Single changes to a nanobody against ribosomal protein uS9

The starting design is a 124-residue nanobody (VHH) that has no reliably predicted position on its target, small ribosomal subunit protein uS9. Every structure and every effect on binding described here is computed, not measured.

Target sequence: MTQQQYYYGTGRRKTAIARVRVYNTPGGSTVNGRPIDEVFTVGAWLRQAISPLQVTDLADKVTVVAKTHGGGTAGQAGAFAHGLARALVVMDENYRKPLRAAGLMTRDPRMKESKKYGLKRARKAPQYTKR

Starting design: QVQLVESVGGLVQPGDSLRLSCAASGPTSSSYDFAWFRQVPGKEREFVSHITRNGIPFYADSVEGRFTISRDSAKRTVYLQMNTLAPEDTAAYYCAAQKRPFFQYGRESLYDSWGQGTLVTVSS

Predicted structure:
């Protein structure tokens, strides 16, 4: 029997969704059947997408296969990075700390600034401003 | 099996600029990523820069802002423009190529093909 196991993570960024599988064997990264650098063609998108592998130093040790949909390509790069980070933590919990330090464990890093979901952020005024 | 040939390096003074080129020949060379590494005698090869087949560049911290990697798909050539050179940039510079299907940069073991190297000397 040669069935290879994988570690799974789902990522989200705005309306974009990524379903990410990580195999613990060397290989490349593909998204929707295409090499990752053919999907994420803008430098910022590609840097974001590969960052979980660079932070954990795993790119030459794993194979990543993902399917993305929804949103635009920039959102899909974020969703991919988020799902990949979560899959890597499933593979080895020791990766959680460096991935969290790099901001890769949240679906939208800016959401931390927004505070409570469902509330309009009261950045200046009316609030309790004094913030 | 991509063959890589670096341009002749040179002897320059601190503050000078130098442009290296690397001619890539072989089938499907346009589908490879390329990189530059350098090596000071007695030390391990050091990553300098990487460029994807779509032209996206990456740099080591020590050269970012001073060096620029580029490629010309029509000429099958990779370039390294080195500005503001200092004595610590003295090394043998190597062009390298990375074959798919995986993507990462920076580690010597990730590259399948290497040029013979060319010496760049920045005099004191």
């Amino acid at each position: 029997m040669t069935q290879q196991q994988y570690y799974y993570g789902t990522g989200r960024r705005k309306t974009a969704i990524a379903r990410v599988r990580v195999y613990n064997t060397p290989g490349g990264s593909t998204v929707n059947g295409r090499p990752i650098d053919e999907v994420f063609t803008v430098g910022a998108w590609l840097r974001q997408a590969i960052s979980p592998l660079q932070v954990t130093d795993l790119a030459d040790k794993v194979t990543v296969v993902a399917k993305t949909h929804g949103g635009g390509t920039a959102g899909q790069a974020g969703a991919f990075a988020h799902g990949l980070a979560r899959a890597l933590v499933v593979m080895d919990e020791n990766y959680r700390k460096p991935l969290r330090a790099a901001g890769l464990m949240t679906r939208d890093p800016r959401m931390k600034e927004s505070k409570k979901y469902g509330l309009k952020r009261a950045r200046k005024a009316p609030q309790y401003t004094k913030r | 099996q991509v063959q890589l040939v670096e341009s002749v390096g040179g002897l320059v003074q601190p503050g000078d600029s130098l442009r290296l080129s690397c001619a890539a020949s072989g089938p499907t060379s346009s589908s490879y990523d390329f990189a530059w590494f350098r090596q000071v005698p007695g030390k391990e090869r050091e990553f300098v820069s990487h460029i994807t087949r779509n032209g996206i560049p990456f740099y080591a911290d020590s050269v970012e802002g001073r060096f620029t990697i580029s490629r010309d798909s029509a000429k099958r050539t990779v370039y390294l423009q080195m500005n503001t050179l200092a004595p610590e940039d003295t090394a043998a510079y190597y062009c390298a190529a990375q074959k798919r299907p995986f993507f990462q940069y920076g580690r010597e073991s990730l590259y399948d093909s290497w040029g013979q190297g060319t010496l760049v000397t920045v005099s004191s």

Residues are numbered sequentially along each chain, not by an antibody scheme. Each mutant makes one change to the current lead, which at first is the starting design.

Mutant 1. Arginine 53 to lysine, in CDR2. Of the two, the current lead and this mutant, neither is predicted to be the clearly better binder. Lys53 is modelled against target Glu38, forming a salt bridge, whereas Arg53 has no dependable placement. Both side chains are positive, which may explain the tie. The change is not kept.

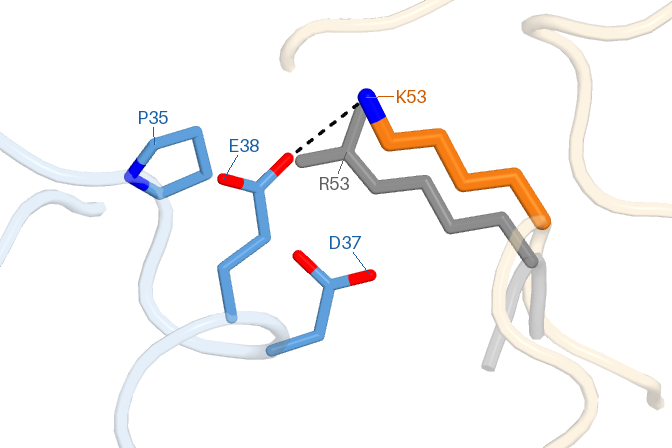
Arginine 53 to lysine, with the old side chain in gray, the new one in orange, and target Pro35, Asp37 and Glu38 in blue. In every panel, a dashed line is a polar contact in that particular model; some don't hold up in repeat predictions, and the text doesn't count them.

Mutant 2. Isoleucine 56 to lysine, in CDR2. Carrying this change, the binder is expected to attach less firmly. A branched hydrocarbon gives way to a flexible, charged side chain, but neither design settles on the target well enough for contacts to explain the loss. Ile56 stays.

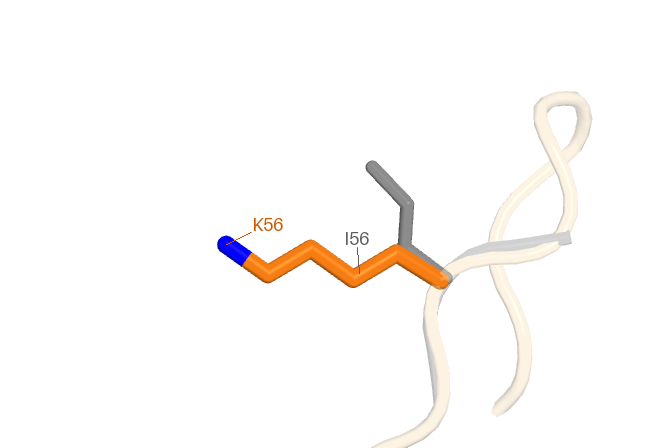
Isoleucine 56 to lysine, with the old binder overlaid on the new pose and no target residue near enough to draw.

Mutant 3. Phenylalanine 102 to aspartate, in CDR3. Per the model, this probably lowers affinity for the target. The pose is uncertain before and after, so it is only an inference that a small acid lacks useful nonpolar surface that the ring supplies. The change is dropped.

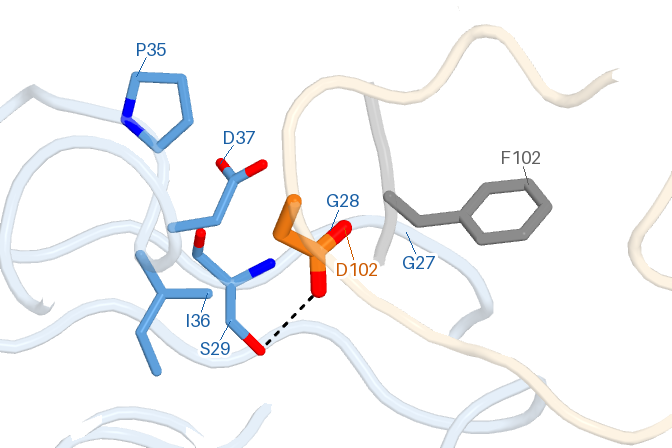
Phenylalanine 102 to aspartate, with the old binder overlaid on the new pose, near target Gly27 to Ser29 and Pro35 to Asp37.

Mutant 4. Phenylalanine 58 to serine, in CDR2. In this mutant, interaction with the target is predicted to be disfavoured. Serine removes most of the side chain's bulk and adds polarity, though there are no trustworthy contacts to show which matters. The current lead is unchanged.

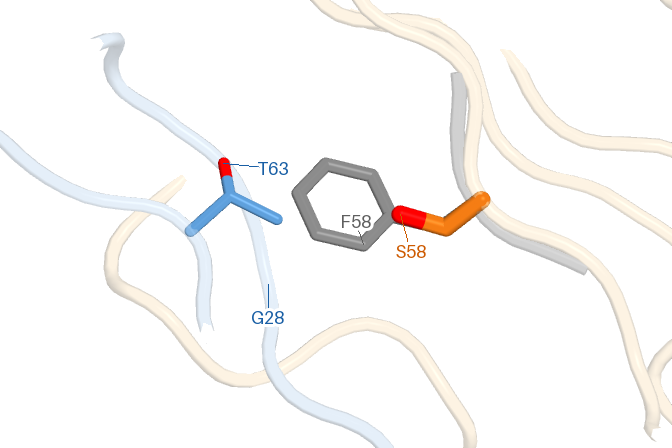
Phenylalanine 58 to serine, with the old binder overlaid on the new pose, near target Gly28 and Thr63.

Mutant 5. Tyrosine 105 to threonine, in CDR3. Between the current lead and this mutant, the better predicted binder is the current lead. Neither has a well-defined pose. Threonine offers a hydroxyl without a ring, which hints that a hydroxyl alone is not enough here. Tyr105 stays.

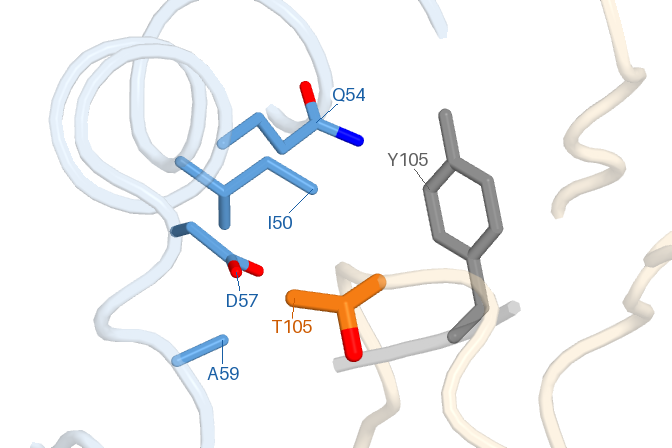
Tyrosine 105 to threonine, with target Ile50, Gln54, Asp57 and Ala59.

Mutant 6. Arginine 100 to serine, in CDR3. With this change, the binder is expected to attach about as firmly as before. Its placement remains unresolved, and the long, positive side chain shows no clear advantage in this background. The current lead keeps Arg100.

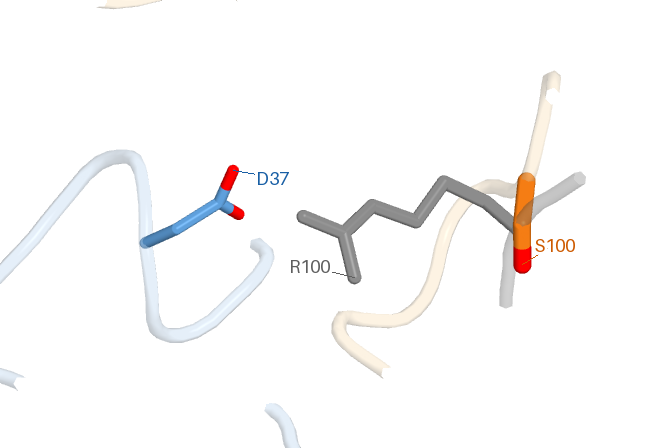
Arginine 100 to serine, with target Asp37.

Mutant 7. Isoleucine 56 to tyrosine. The model suggests that this lowers affinity. Again there are no reliable contacts to compare. Since lysine also does worse, the position may prefer a compact nonpolar residue to a longer one with a polar tip. The change is discarded.

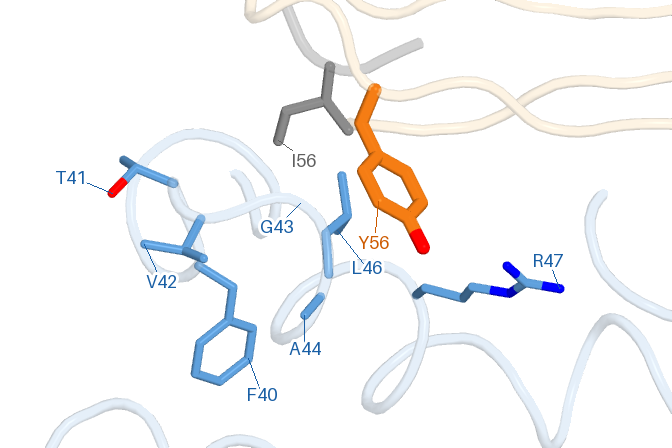
Isoleucine 56 to tyrosine, with target Phe40 to Ala44, Leu46 and Arg47.

Mutant 8. Glutamine 104 to methionine, in CDR3. The predicted interaction with the target is essentially unaffected. Exchanging an amide for a nonpolar side chain of similar length leaves the binder's position as uncertain as before. The change is not carried forward.

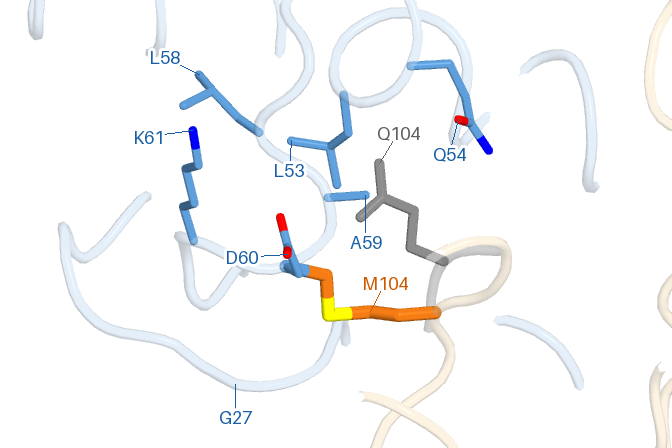
Glutamine 104 to methionine, with target Gly27, Leu53, Gln54 and Leu58 to Lys61.

Mutant 9. Tyrosine 105 to glutamate. Of the two designs, the current lead is computed to bind better. Neither docks convincingly, so contacts offer no explanation, but glutamate shares with threonine the loss of the aromatic ring. The starting design remains the current lead.

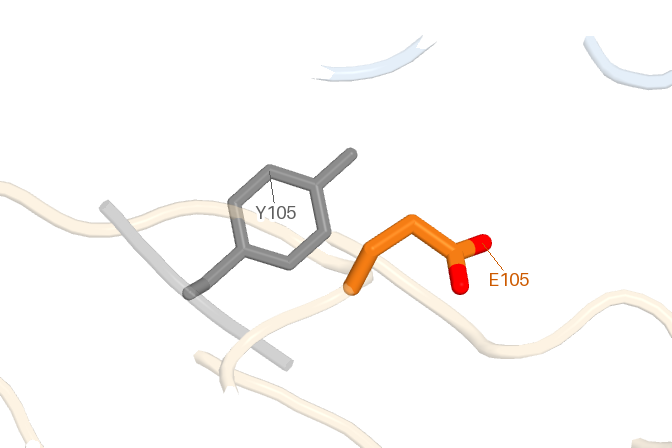
Tyrosine 105 to glutamate, with the old binder overlaid on the new pose and no target residue within drawing range.

Mutant 10. Asparagine 54 to arginine, in CDR2. Carrying this change, the binder is predicted to attach more firmly. A defined pose now appears, in which Arg54 hydrogen bonds to the backbone of target Asp37 and rests against target Glu38. A long, positive hydrogen-bond donor plausibly suits this acidic helical patch better than short, neutral asparagine. This mutant becomes the current lead.

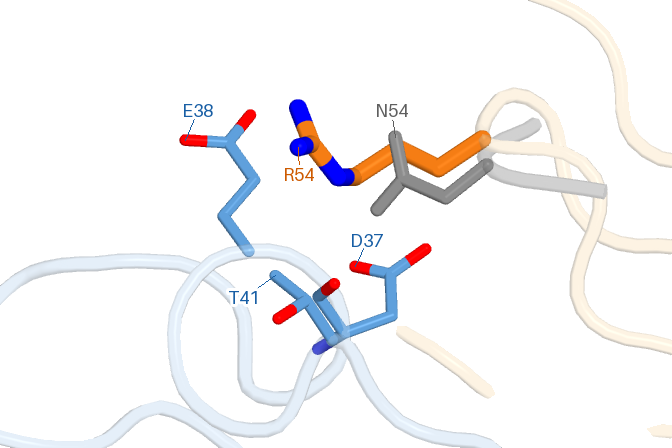
Asparagine 54 to arginine, with target Asp37, Glu38 and Thr41.

Mutant 11. Phenylalanine 58 to leucine. Per the model, this probably boosts affinity. Phe58 lies against target Leu46, Arg47 and Ile50, while Leu58 keeps Leu46 and Arg47 and trades Ile50 for Gly43. Elsewhere, binder Arg54 gains contact with target Pro35 and Asp37, including a salt bridge to the latter, and binder Asp33 no longer sits near the like charge of target Asp37. The smaller, still hydrophobic side chain may let the binder seat better on the helix. Leu58 joins Arg54 in the current lead.

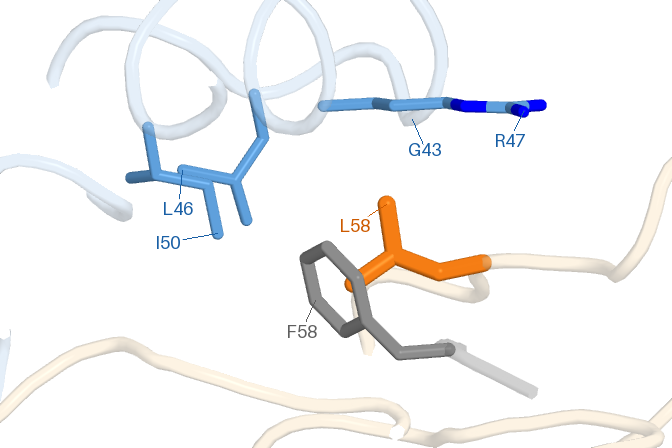
Phenylalanine 58 to leucine, with target Gly43, Leu46, Arg47 and Ile50.

Mutant 12. Tyrosine 105 to tryptophan. In this mutant, interaction with the target is predicted to be strongly disfavoured. Tyr105 rests on target Ile50 and Gln54 and makes a backbone hydrogen bond to Gln54. With tryptophan the binder no longer has a dependable pose, perhaps because the larger ring system does not fit against the helix. Tyr105 is retained.

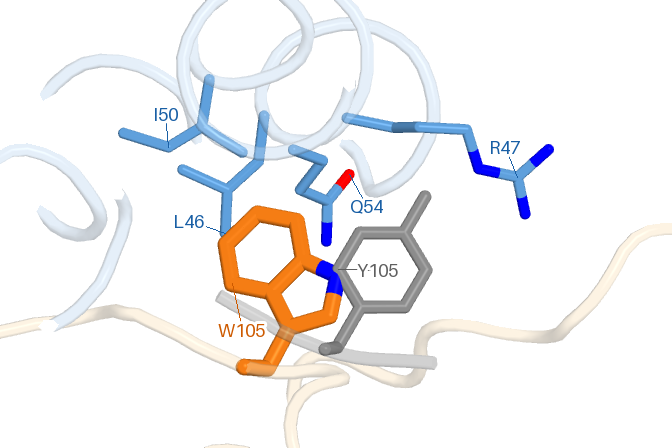
Tyrosine 105 to tryptophan, with target Leu46, Arg47, Ile50 and Gln54.

Mutant 13. Leucine 58 to tyrosine. Between this mutant and the current lead, the better predicted binder is the current lead, by a wide margin. The fit of Leu58 against target Gly43, Leu46 and Arg47 gives way to an uncertain placement. Taken with phenylalanine and serine, this suggests a site suited to a medium-sized aliphatic side chain. Leu58 stays.

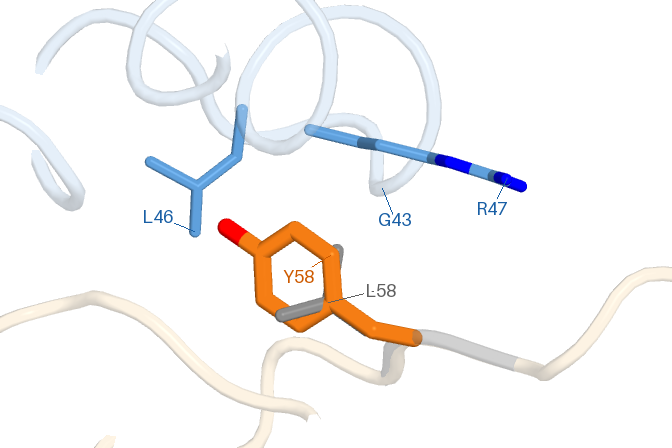
Leucine 58 to tyrosine, with the mutant overlaid on the earlier design's pose, near target Gly43, Leu46 and Arg47.

Mutant 14. Glutamine 104 to asparagine. With this change, the binder is expected to attach far more firmly. Gln104 hydrogen bonds to target Asp57 and the backbone of target Ala59. Asn104, one methylene shorter, still touches Ala59 but hydrogen bonds to target Gln54 instead. Contacts of binder Arg54 with target Pro35 and of binder Phe103 with target Ile36 disappear. The gain may therefore come from a better-placed amide, which engages the same target glutamine as binder Tyr105. The current lead takes on Asn104.

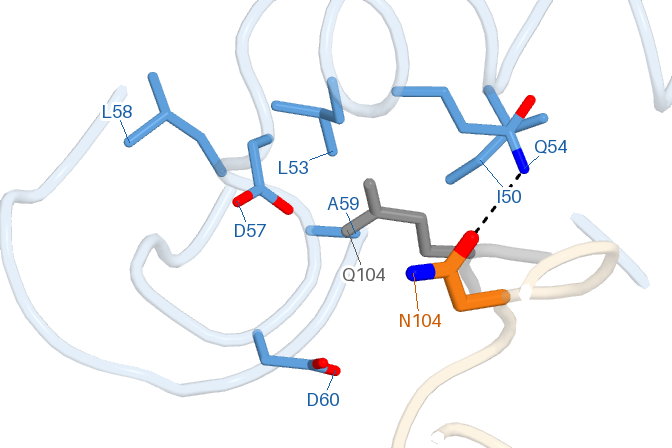
Glutamine 104 to asparagine, with target Ile50, Leu53, Gln54 and Asp57 to Asp60.

Mutant 15. Phenylalanine 102 to alanine. According to the model, this probably lowers affinity sharply. Phe102 covers the target loop of Pro26, Gly27 and Gly28, whereas alanine only grazes Gly27. Binder Arg54 regains contact with target Pro35, which does not compensate. Proline and the exposed backbone of glycines can make a good bed for a flat ring, in keeping with the earlier loss with aspartate. Phe102 stays.

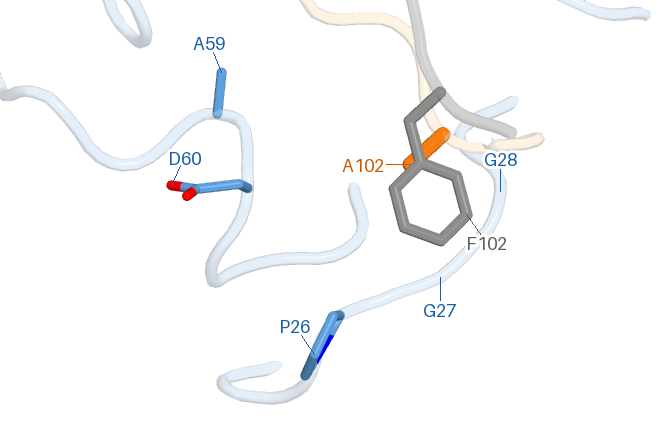
Phenylalanine 102 to alanine, with target Pro26, Gly27, Gly28, Ala59 and Asp60.

Mutant 16. Isoleucine 56 to leucine. The computed interaction with the target is heavily disfavoured. Leucine keeps the isoleucine's contacts with target Thr41 and Leu46 and even adds Val42, but binder Arg54 loses its salt bridge to target Asp37. Moving the side chain's branch point may shift CDR2, although the local contacts alone do not explain so large a drop. The change is dropped.

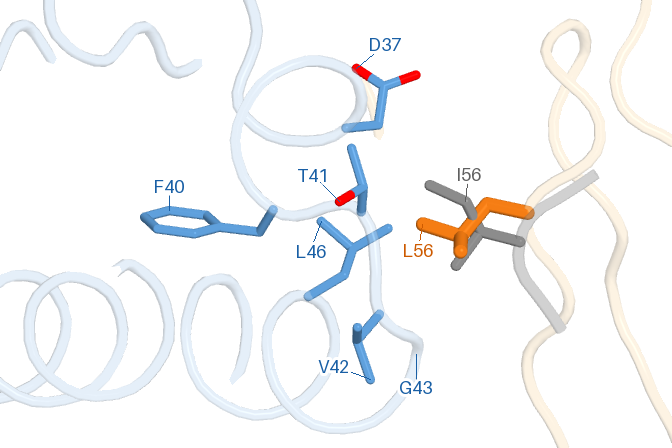
Isoleucine 56 to leucine, with target Asp37, Phe40 to Gly43 and Leu46.

Mutant 17. Tyrosine 105 to phenylalanine. Of the two designs, the current lead is predicted to bind far better. Phe105 still touches target Gln54 but loses both the backbone hydrogen bond to it and the contact with target Ile50. Binder Arg107 gains a salt bridge to target Asp60 while nearing the like charge of target Lys61. Because the lost hydrogen bond is made by the backbone, the tyrosine hydroxyl may matter indirectly, by helping to position the loop. Tyr105 is kept.

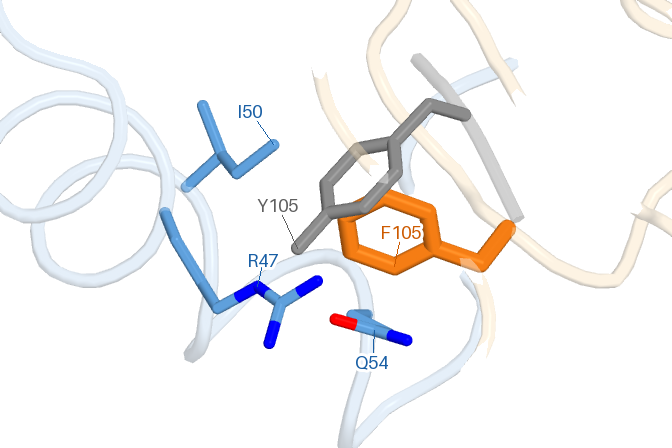
Tyrosine 105 to phenylalanine, with target Arg47, Ile50 and Gln54.

Mutant 18. Arginine 53 to tyrosine. Carrying this change, the binder is expected to attach much less firmly. Arg53 only brushes target Asp37, while Tyr53 hydrogen bonds to target Glu38. New salt bridges join binder Arg100 to target Asp37 and binder Arg107 to target Asp60, but the one from binder Arg54 to target Asp37 is lost. That loss, along with the removal of a positive charge that lysine preserves in mutant 1, may outweigh the additions. Arg53 stays.

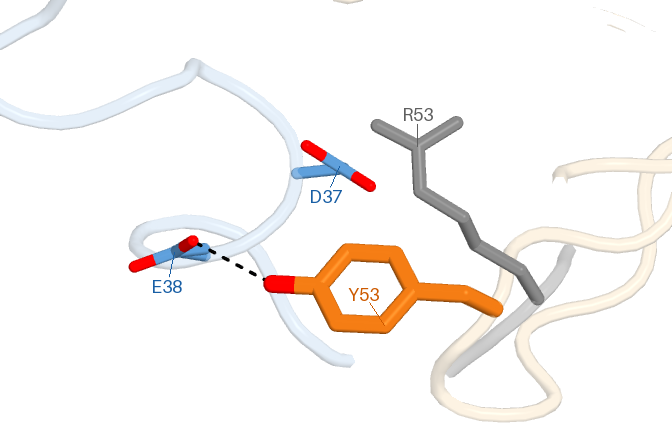
Arginine 53 to tyrosine, with target Asp37 and Glu38.

The best design overall is mutant 14, which combines asparagine 54 to arginine, phenylalanine 58 to leucine and glutamine 104 to asparagine. It is predicted to bind far better than the starting design, and its interface is modelled with confidence.

Final design: QVQLVESVGGLVQPGDSLRLSCAASGPTSSSYDFAWFRQVPGKEREFVSHITRRGIPLYADSVEGRFTISRDSAKRTVYLQMNTLAPEDTAAYYCAAQKRPFFNYGRESLYDSWGQGTLVTVSS

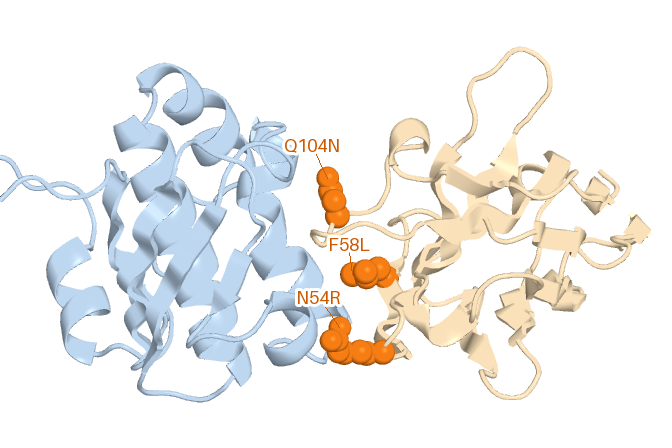
The whole final complex, with the target in pale blue, the binder in pale orange and the side chains that differ from the start as orange spheres.

In CDR2, the predictions favour positive charge facing the target's acidic Asp37 and Glu38. Binder Arg54 forms salt bridges with both, and a positive residue at neighbouring position 53 also appears useful. Beside these, they favour aliphatic side chains of a particular shape: Ile56 against target Thr41 and Leu46, and Leu58 against target Gly43, Leu46 and Arg47.

In CDR3, they favour the aromatic Phe102 over target Pro26 to Gly28, the short amide of Asn104 bonded to target Gln54, and Tyr105 against target Ile50 and Gln54. Binder Phe103 adds nonpolar contact with target Leu46 and Ile50, and framework Asp61 and Glu64 pair with target Arg47, though no mutant tests them. Binder Arg100 pairs with target Asp60, but its value is uncertain, since replacing it in the starting design makes little difference.

The predictions argue against tyrosine at binder position 53, rings or serine at 58, small residues at 102, and every replacement tried for Ile56 or Tyr105, even close relatives. They also caution against judging a change by the contacts it adds: both mutants that gain new contacts while losing the salt bridge from binder Arg54 to target Asp37 are predicted to bind far worse.